A tyrosine on a helix, flanked by acidic side chains and a glycine-rich loop, is the most distinctive residue of this site on a Neisseria adhesin. The binder is a nanobody. All structures and effects on binding described here are a model's predictions, plausible but unmeasured.

Target sequence: MIAACATHIPASGFYADESYAKRSEGYDWVGIDIAQIDREHYRVTVNSRSDTNRPTCSGNFTARVVGRDTLQVDSEQGPFQLVFGKDSLTIDSEEDDRILYYFCRGGASLIGEYHKFR

Starting nanobody, numbered sequentially along its chain: QVQLQESGGGLVQAGGSLRLSCAASGNLSNFKLMGWYRQAPGKEREFVAGINSRGFTIYADSVKGRFTISRDNAKNTVYLQMNSLKPEDTAVYYCAVSLRRRGFRENGFDYWGQGTQVTVSS

Predicted starting complex, target first:
Amino acid sequence: MIAACATHIPASGFYADESYAKRSEGYDWVGIDIAQIDREHYRVTVNSRSDTNRPTCSGNFTARVVGRDTLQVDSEQGPFQLVFGKDSLTIDSEEDDRILYYFCRGGASLIGEYHKFR
Amino acid sequence: QVQLQESGGGLVQAGGSLRLSCAASGNLSNFKLMGWYRQAPGKEREFVAGINSRGFTIYADSVKGRFTISRDNAKNTVYLQMNSLKPEDTAVYYCAVSLRRRGFRENGFDYWGQGTQVTVSS
């Protein structure tokens, strides 16, 4: 019953790095919005602090479900994964760290753990 | 607790070279992220170069091709080789490290050095 497996991925959510809670103090942050499109696909949107002309990280992706707790983005720069925990997600790539720096500026990257806020 | 000590700063003529060193009091192999930042008078601190535990390196556009970050785990030291120096490189340079795997964002570093002055004269 492969196609009928339940996932542990919420239908929607906003996840952000630990600096998001201190955003009013001027801390730089990265946030990840997810929204389910259909059974096998999600919209993944990368946001960052918006008080500058140029966001630290940005991106808008269609991700596919590749496991009970895992989304994969097949970006033009290569694949990367979002792995979901209880109230968190972790972004990483098994192949090449360079992929996750491409979507960011100033040495920032998408790599790391994000905690659910909404 | 980790302590970081920078050295190797100083006064140098434009076109010259310097090598900055950052000695860490902890085991460098435990750090997931190591980087260099700089702050010129009247400017915000800015990213210069980073290296992570997988050996991936990244550089600010303003220093690409001129600066090289490296590490020596046996000596517990991170280096910044700075070649073809320009007056615009004048700043206090800070070493930073993190125990967590993340991008080279300023607020993602757990420990910071005190800084070393680099002055490039024309």

That tyrosine, target Y101, initially lies against binder F56 and I58 in CDR2 and F104 in CDR3. Around it, binder arginines pair with target D17, E18, D92 and D97. Each candidate derives from the best design so far, called the parent, and replaces it only if predicted to bind better.

The predicted effect of R102Y+F104Y on binding, judged against the parent, is a reduction. In the parent's CDR3, R102 forms a salt bridge with target E18, while F104 rests on target Y101 and G107 and shares a backbone hydrogen bond with the latter. The candidate cannot be placed reliably, and neither substitution can be singled out.

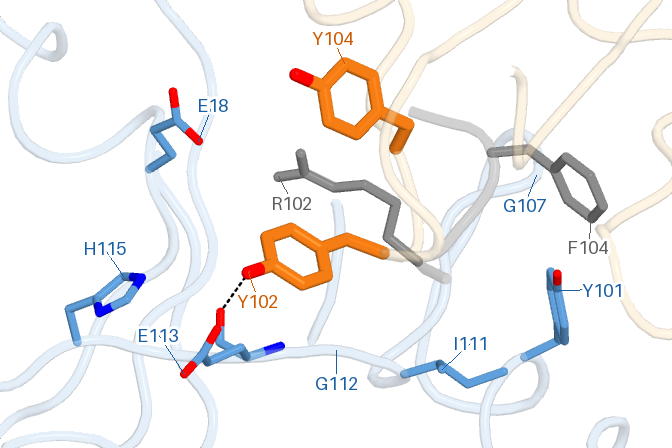
R102Y+F104Y, with old side chains in gray, new ones in orange, and target residues including E18, Y101 and G107 in blue. Here and below, any dashes link polar atoms that lie close in one sampled model; some don't hold up in repeat predictions, and the text doesn't count them.

R54S+F56Y merits attention because it is expected to impair binding. In CDR2, serine replaces an arginine that pairs with target D97 and bonds to the S93 backbone, while a hydroxyl is added to the ring covering target D97, R98 and Y101. The lost charge may matter, but no dependable pose emerges to confirm this.

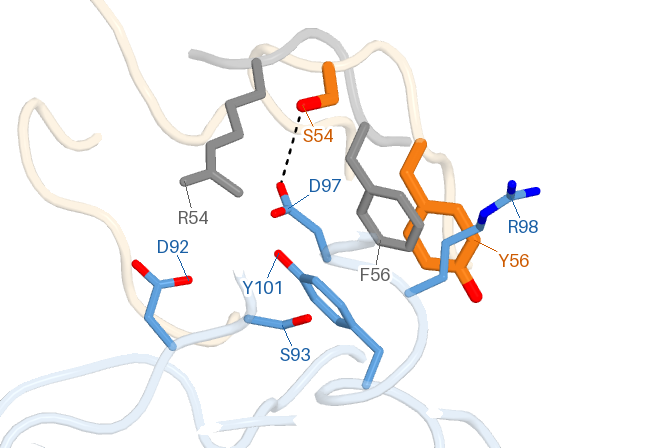
R54S+F56Y beside target S93, D97, R98 and Y101.

What R100Y+F104Q does, in essence, is reduce predicted binding. CDR3 gives up an arginine paired with target E18 and the ring that meets target Y101 and G107. Polar glutamine is probably a poor substitute for that ring, although the candidate's placement is uncertain.

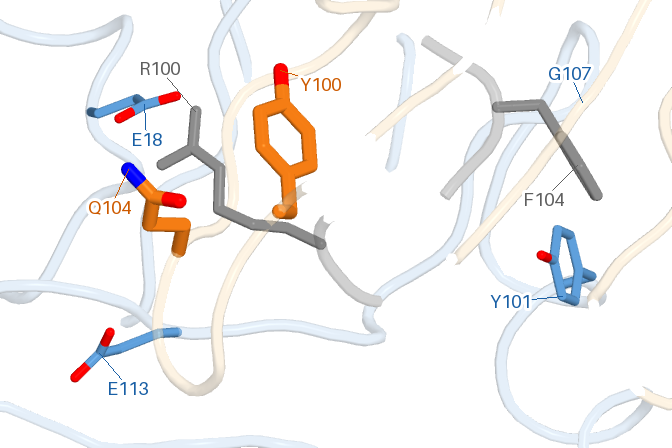
R100Y+F104Q laid onto the parent's pose, with target E18, Y101 and G107.

The computed effect of R102G is a large improvement in binding. The salt bridge to target E18 disappears, but the glycine backbone now hydrogen-bonds to target Y101, and binder R54 gains a hydrogen bond to target S93. Glycine allows backbone angles that other residues resist, which may let CDR3 settle against the tyrosine. This candidate becomes the parent.

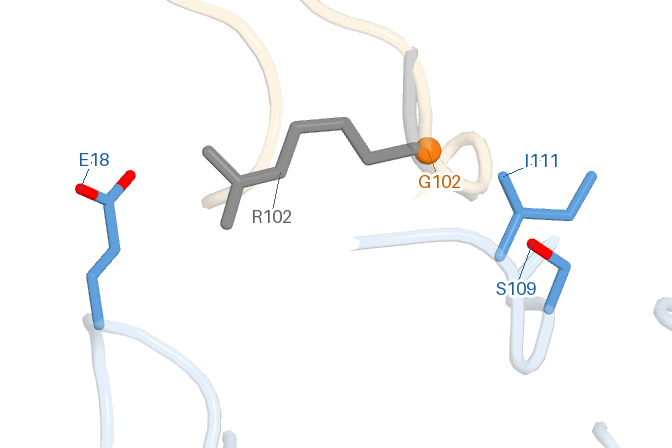
R102G with target E18, S109 and I111.

G103R is of interest because it severely impairs modelled binding. The parent's G103 bonds through its backbone to target S109, and with arginine there no reliable complex is obtained. Where CDR3 runs so close to the target, there is probably little room for a long side chain.

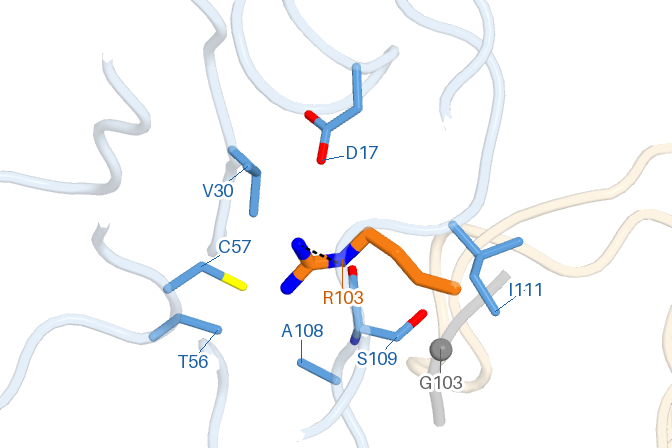
G103R among target D17, V30, A108, S109 and I111.

In essence, G102E+G103L sharply reduces predicted binding. Both CDR3 glycines, whose backbones bond to target Y101 and S109, acquire side chains, and the binder's position becomes uncertain. Crowding or lost flexibility at either position could be responsible.

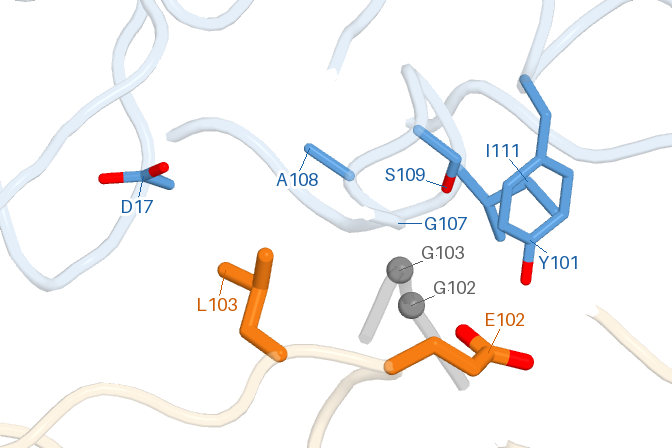
G102E+G103L superimposed on the parent's pose, near target Y101, S109 and I111.

Judged against the parent, G102D brings a large reduction in expected binding. It replaces only the glycine bonded to target Y101, yet leaves no trustworthy pose. Aspartate may restrict the turn, and it also brings negative charge toward an already acidic site.

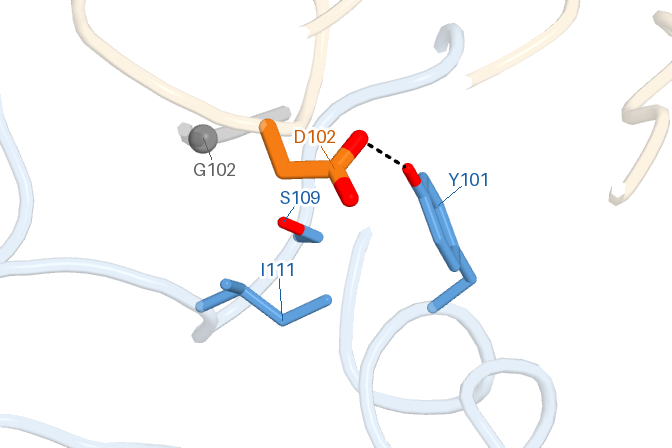
G102D beside target Y101, S109 and I111.

I58V+R101E deserves a look because it greatly weakens computed binding. In CDR2, the shorter valine contacts target Y101 where the parent's isoleucine meets G107. In CDR3, R101 bridges target D92 and D97 and lies along I111, whereas glutamate only grazes I111 and G112. Hydrogen bonds from binder R54 to target S93 and from binder G102 to target Y101 also vanish. Charge reversal is the likelier cause, though it is not tested alone.

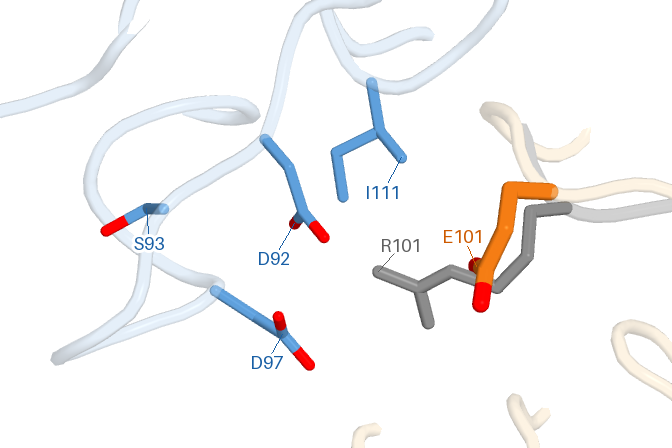
R101E with target D92, S93, D97 and I111.

What N52T+L99S does is strengthen predicted binding. Threonine in CDR2 keeps asparagine's hydrogen bond to target D97 and adds packing against it, while binder R54 also closes against that aspartate. Position 99 in CDR3 has no persistent contact before or after, and binder G103 loses its bond to target S109. A snugger fit around D97 may explain the gain, but an indirect effect of the serine remains possible. Both substitutions are carried forward.

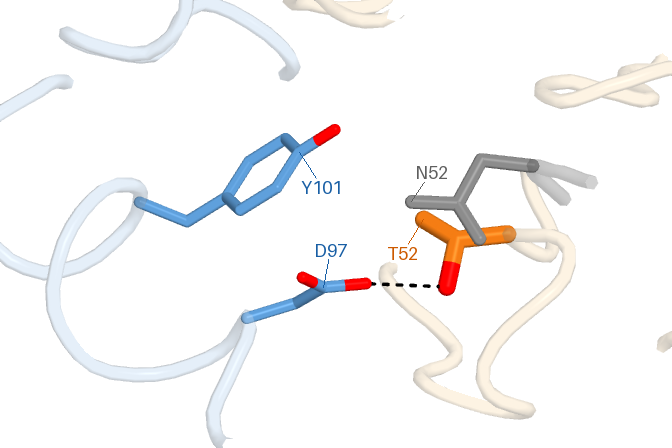
N52T next to target D97 and Y101.

The modelled effect of F56M+I58L, relative to the new parent, is a reduction in binding. Methionine reaches the same target residues as phenylalanine, D97, R98 and Y101, and leucine touches target G107 as well as Y101. Binder T52, however, no longer nestles against target D97. These similar contacts explain little, though a flat ring and a β-branched neighbour may give CDR2 a firmer surface.

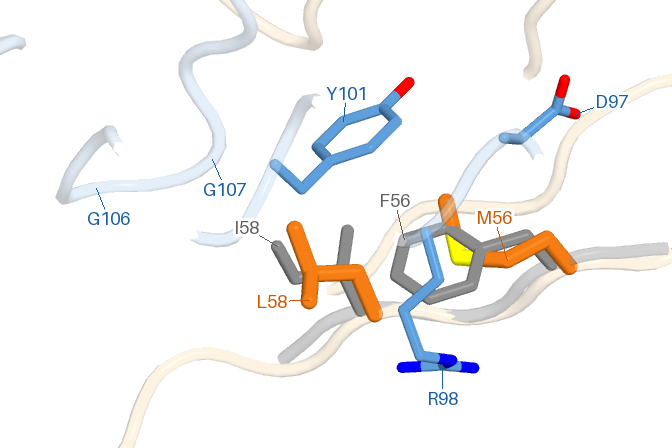
F56M+I58L against target D97, R98, Y101 and G107.

K32E+M34L merits attention because it is predicted to improve binding. Neither CDR1 position holds a lasting contact with the target, before or after substitution, so the contacts do not account for the result. The pair is retained in the parent.

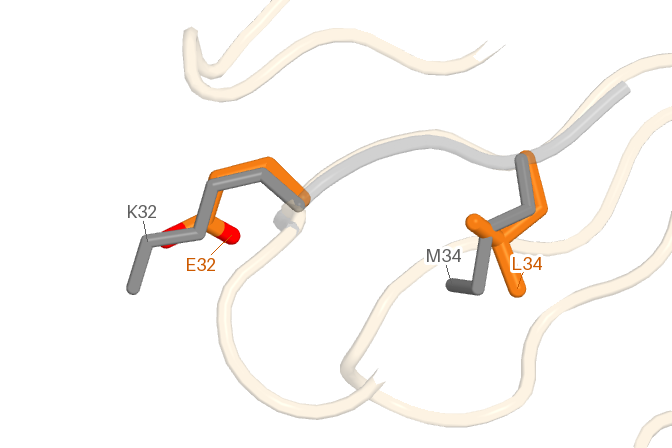
K32E+M34L, with no target residue near enough to be drawn.

Put simply, R101K+R105S lowers expected binding. Lysine keeps the salt bridge to target D92 but loses D97 and I111, while serine, further along CDR3, gives up the pairing with target D17 and the contact with A108. Binder R54 also loses a salt bridge to target D92, although binder N107 gains contact with target Y27. Arginine's broad, forked tip may span two carboxylates better than lysine's amine, but either substitution could carry the cost.

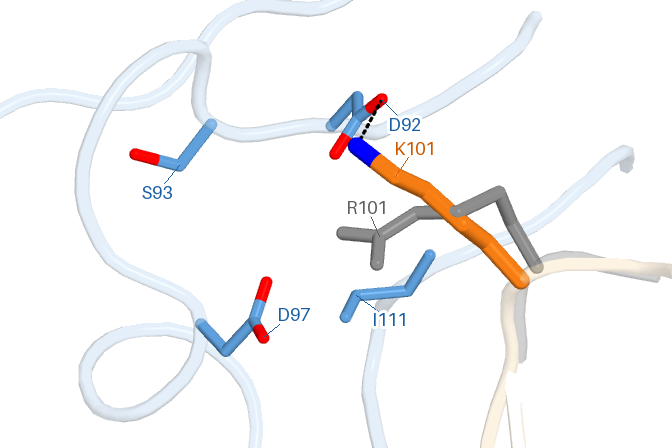
R101K near target D92, S93, D97 and I111.

The effect of F104R on predicted binding is a large reduction. The packing on target Y101 and G107 and the backbone bond to G107 give way to a salt bridge with target D28, and the nanobody shifts. Binder E32 and L33 now meet target Y101, while binder F56 leaves target D97 and Y101, and binder R101 parts from target D92. The phenyl ring therefore appears to anchor the original orientation.

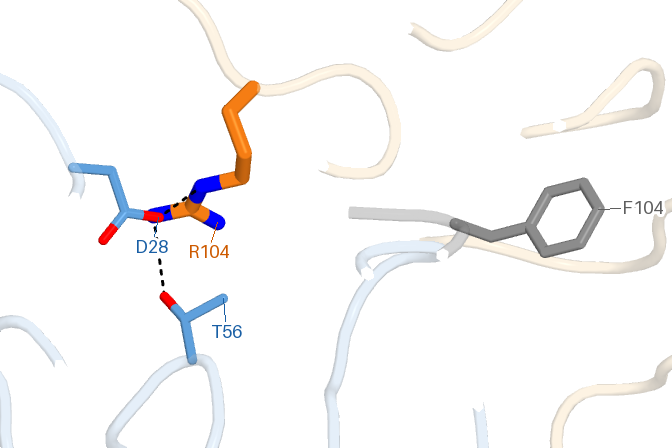
F104R with target D28 and T56, the old binder laid onto the new pose.

R101E+G102P is worth examining because it is computed to impair binding severely. Glutamate replaces the arginine serving target D92 and D97, and rigid proline, which lacks a backbone NH, replaces the glycine bonded to target Y101. Either could disrupt CDR3, and the pose is too uncertain to distinguish them.

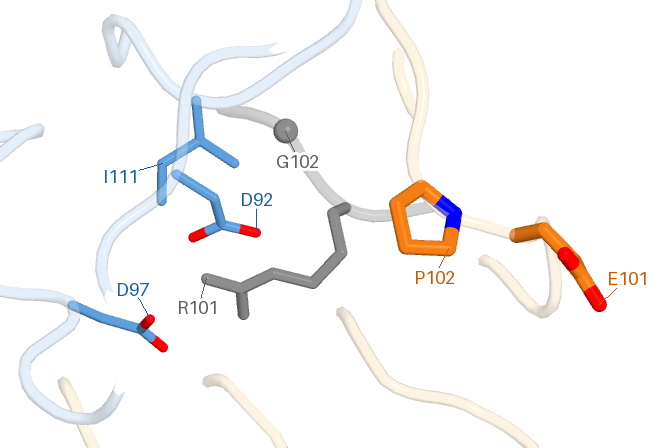
R101E+G102P placed on the parent's pose, with target D92, D97 and I111.

What L33D+G103K does is greatly reduce modelled binding. Position 33 in CDR1 only brushes target Y101 as either residue. Binder G103 lies lightly against target Y101, G107, A108, S109 and I111, of which lysine retains only I111. The backbone bond of binder G102 moves from target Y101 to S109, and binder R54 loses target D92 and E95. Bulk at 103 may distort the turn, although the aspartate could contribute.

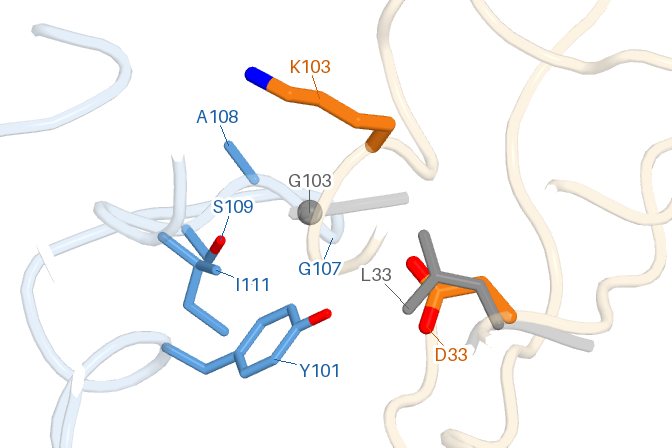
L33D+G103K beside target Y101, G107, S109 and I111.

Against the parent, the expected effect of F56Y+R101S is a large loss of binding. Tyrosine preserves the contacts with target D97, R98 and Y101, but serine forfeits the salt bridges to target D92 and D97 and merely skims I111 and G112. Binder T52 and R54 lose contacts too, while binder G103 regains its bond to target S109. The missing arginine is the more plausible cause, though the tyrosine cannot be cleared.

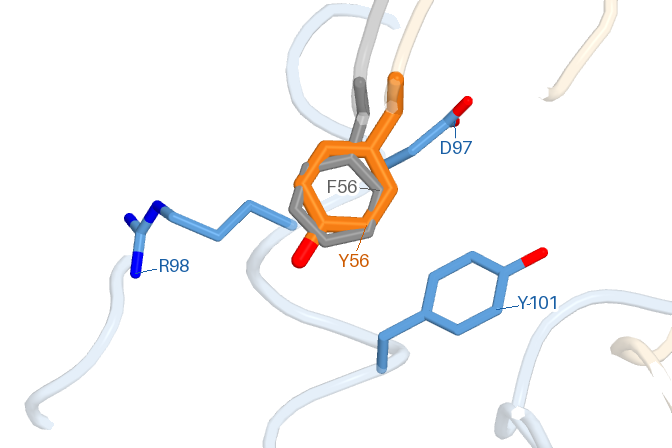
F56Y against target D97, R98 and Y101.

The best design overall carries K32E+M34L+N52T+L99S+R102G. It is predicted to bind far better than the starting nanobody, and its interface is modelled with confidence.

Final sequence: QVQLQESGGGLVQAGGSLRLSCAASGNLSNFELLGWYRQAPGKEREFVAGITSRGFTIYADSVKGRFTISRDNAKNTVYLQMNSLKPEDTAVYYCAVSSRRGGFRENGFDYWGQGTQVTVSS

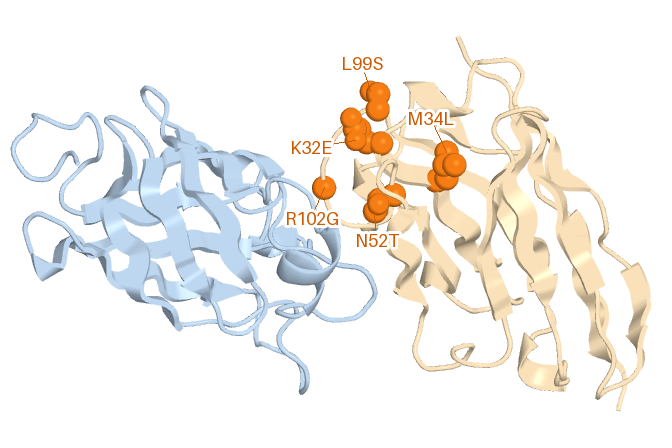
The final complex, with the target in pale blue, the binder in pale orange and the side chains that differ from the start as orange spheres.

The predictions favor a binder that covers target Y101 and the nearby G106 and G107 with hydrophobic side chains, here F56, I58, F104 and framework F47. Around that patch they favor arginines facing acids, with binder R54 and R101 at target D92 and D97, and binder R105 at target D17. Small polar residues complete the interface, binder T52 bonding to target D97 and binder N107 to target S19. In CDR3 they favor glycine at both 102 and 103, and R102G is the only gain traceable to a single substitution. Binder E32, L34 and S99 belong to favored pairs but have no evident role in contact.

The changes to avoid, on the same predicted evidence, are side chains on those two glycines, replacement of the ring at binder 104, and loss or reversal of the charge at binder 101, although that position is only ever altered alongside another. Even conservative exchanges at binder 56 and 58 are disfavored in the combinations tried. Nor does this acidic site reward positive charge everywhere, since arginine at binder 102, 103 or 104 is predicted to bind much less well than the glycine or phenylalanine that fits the local shape.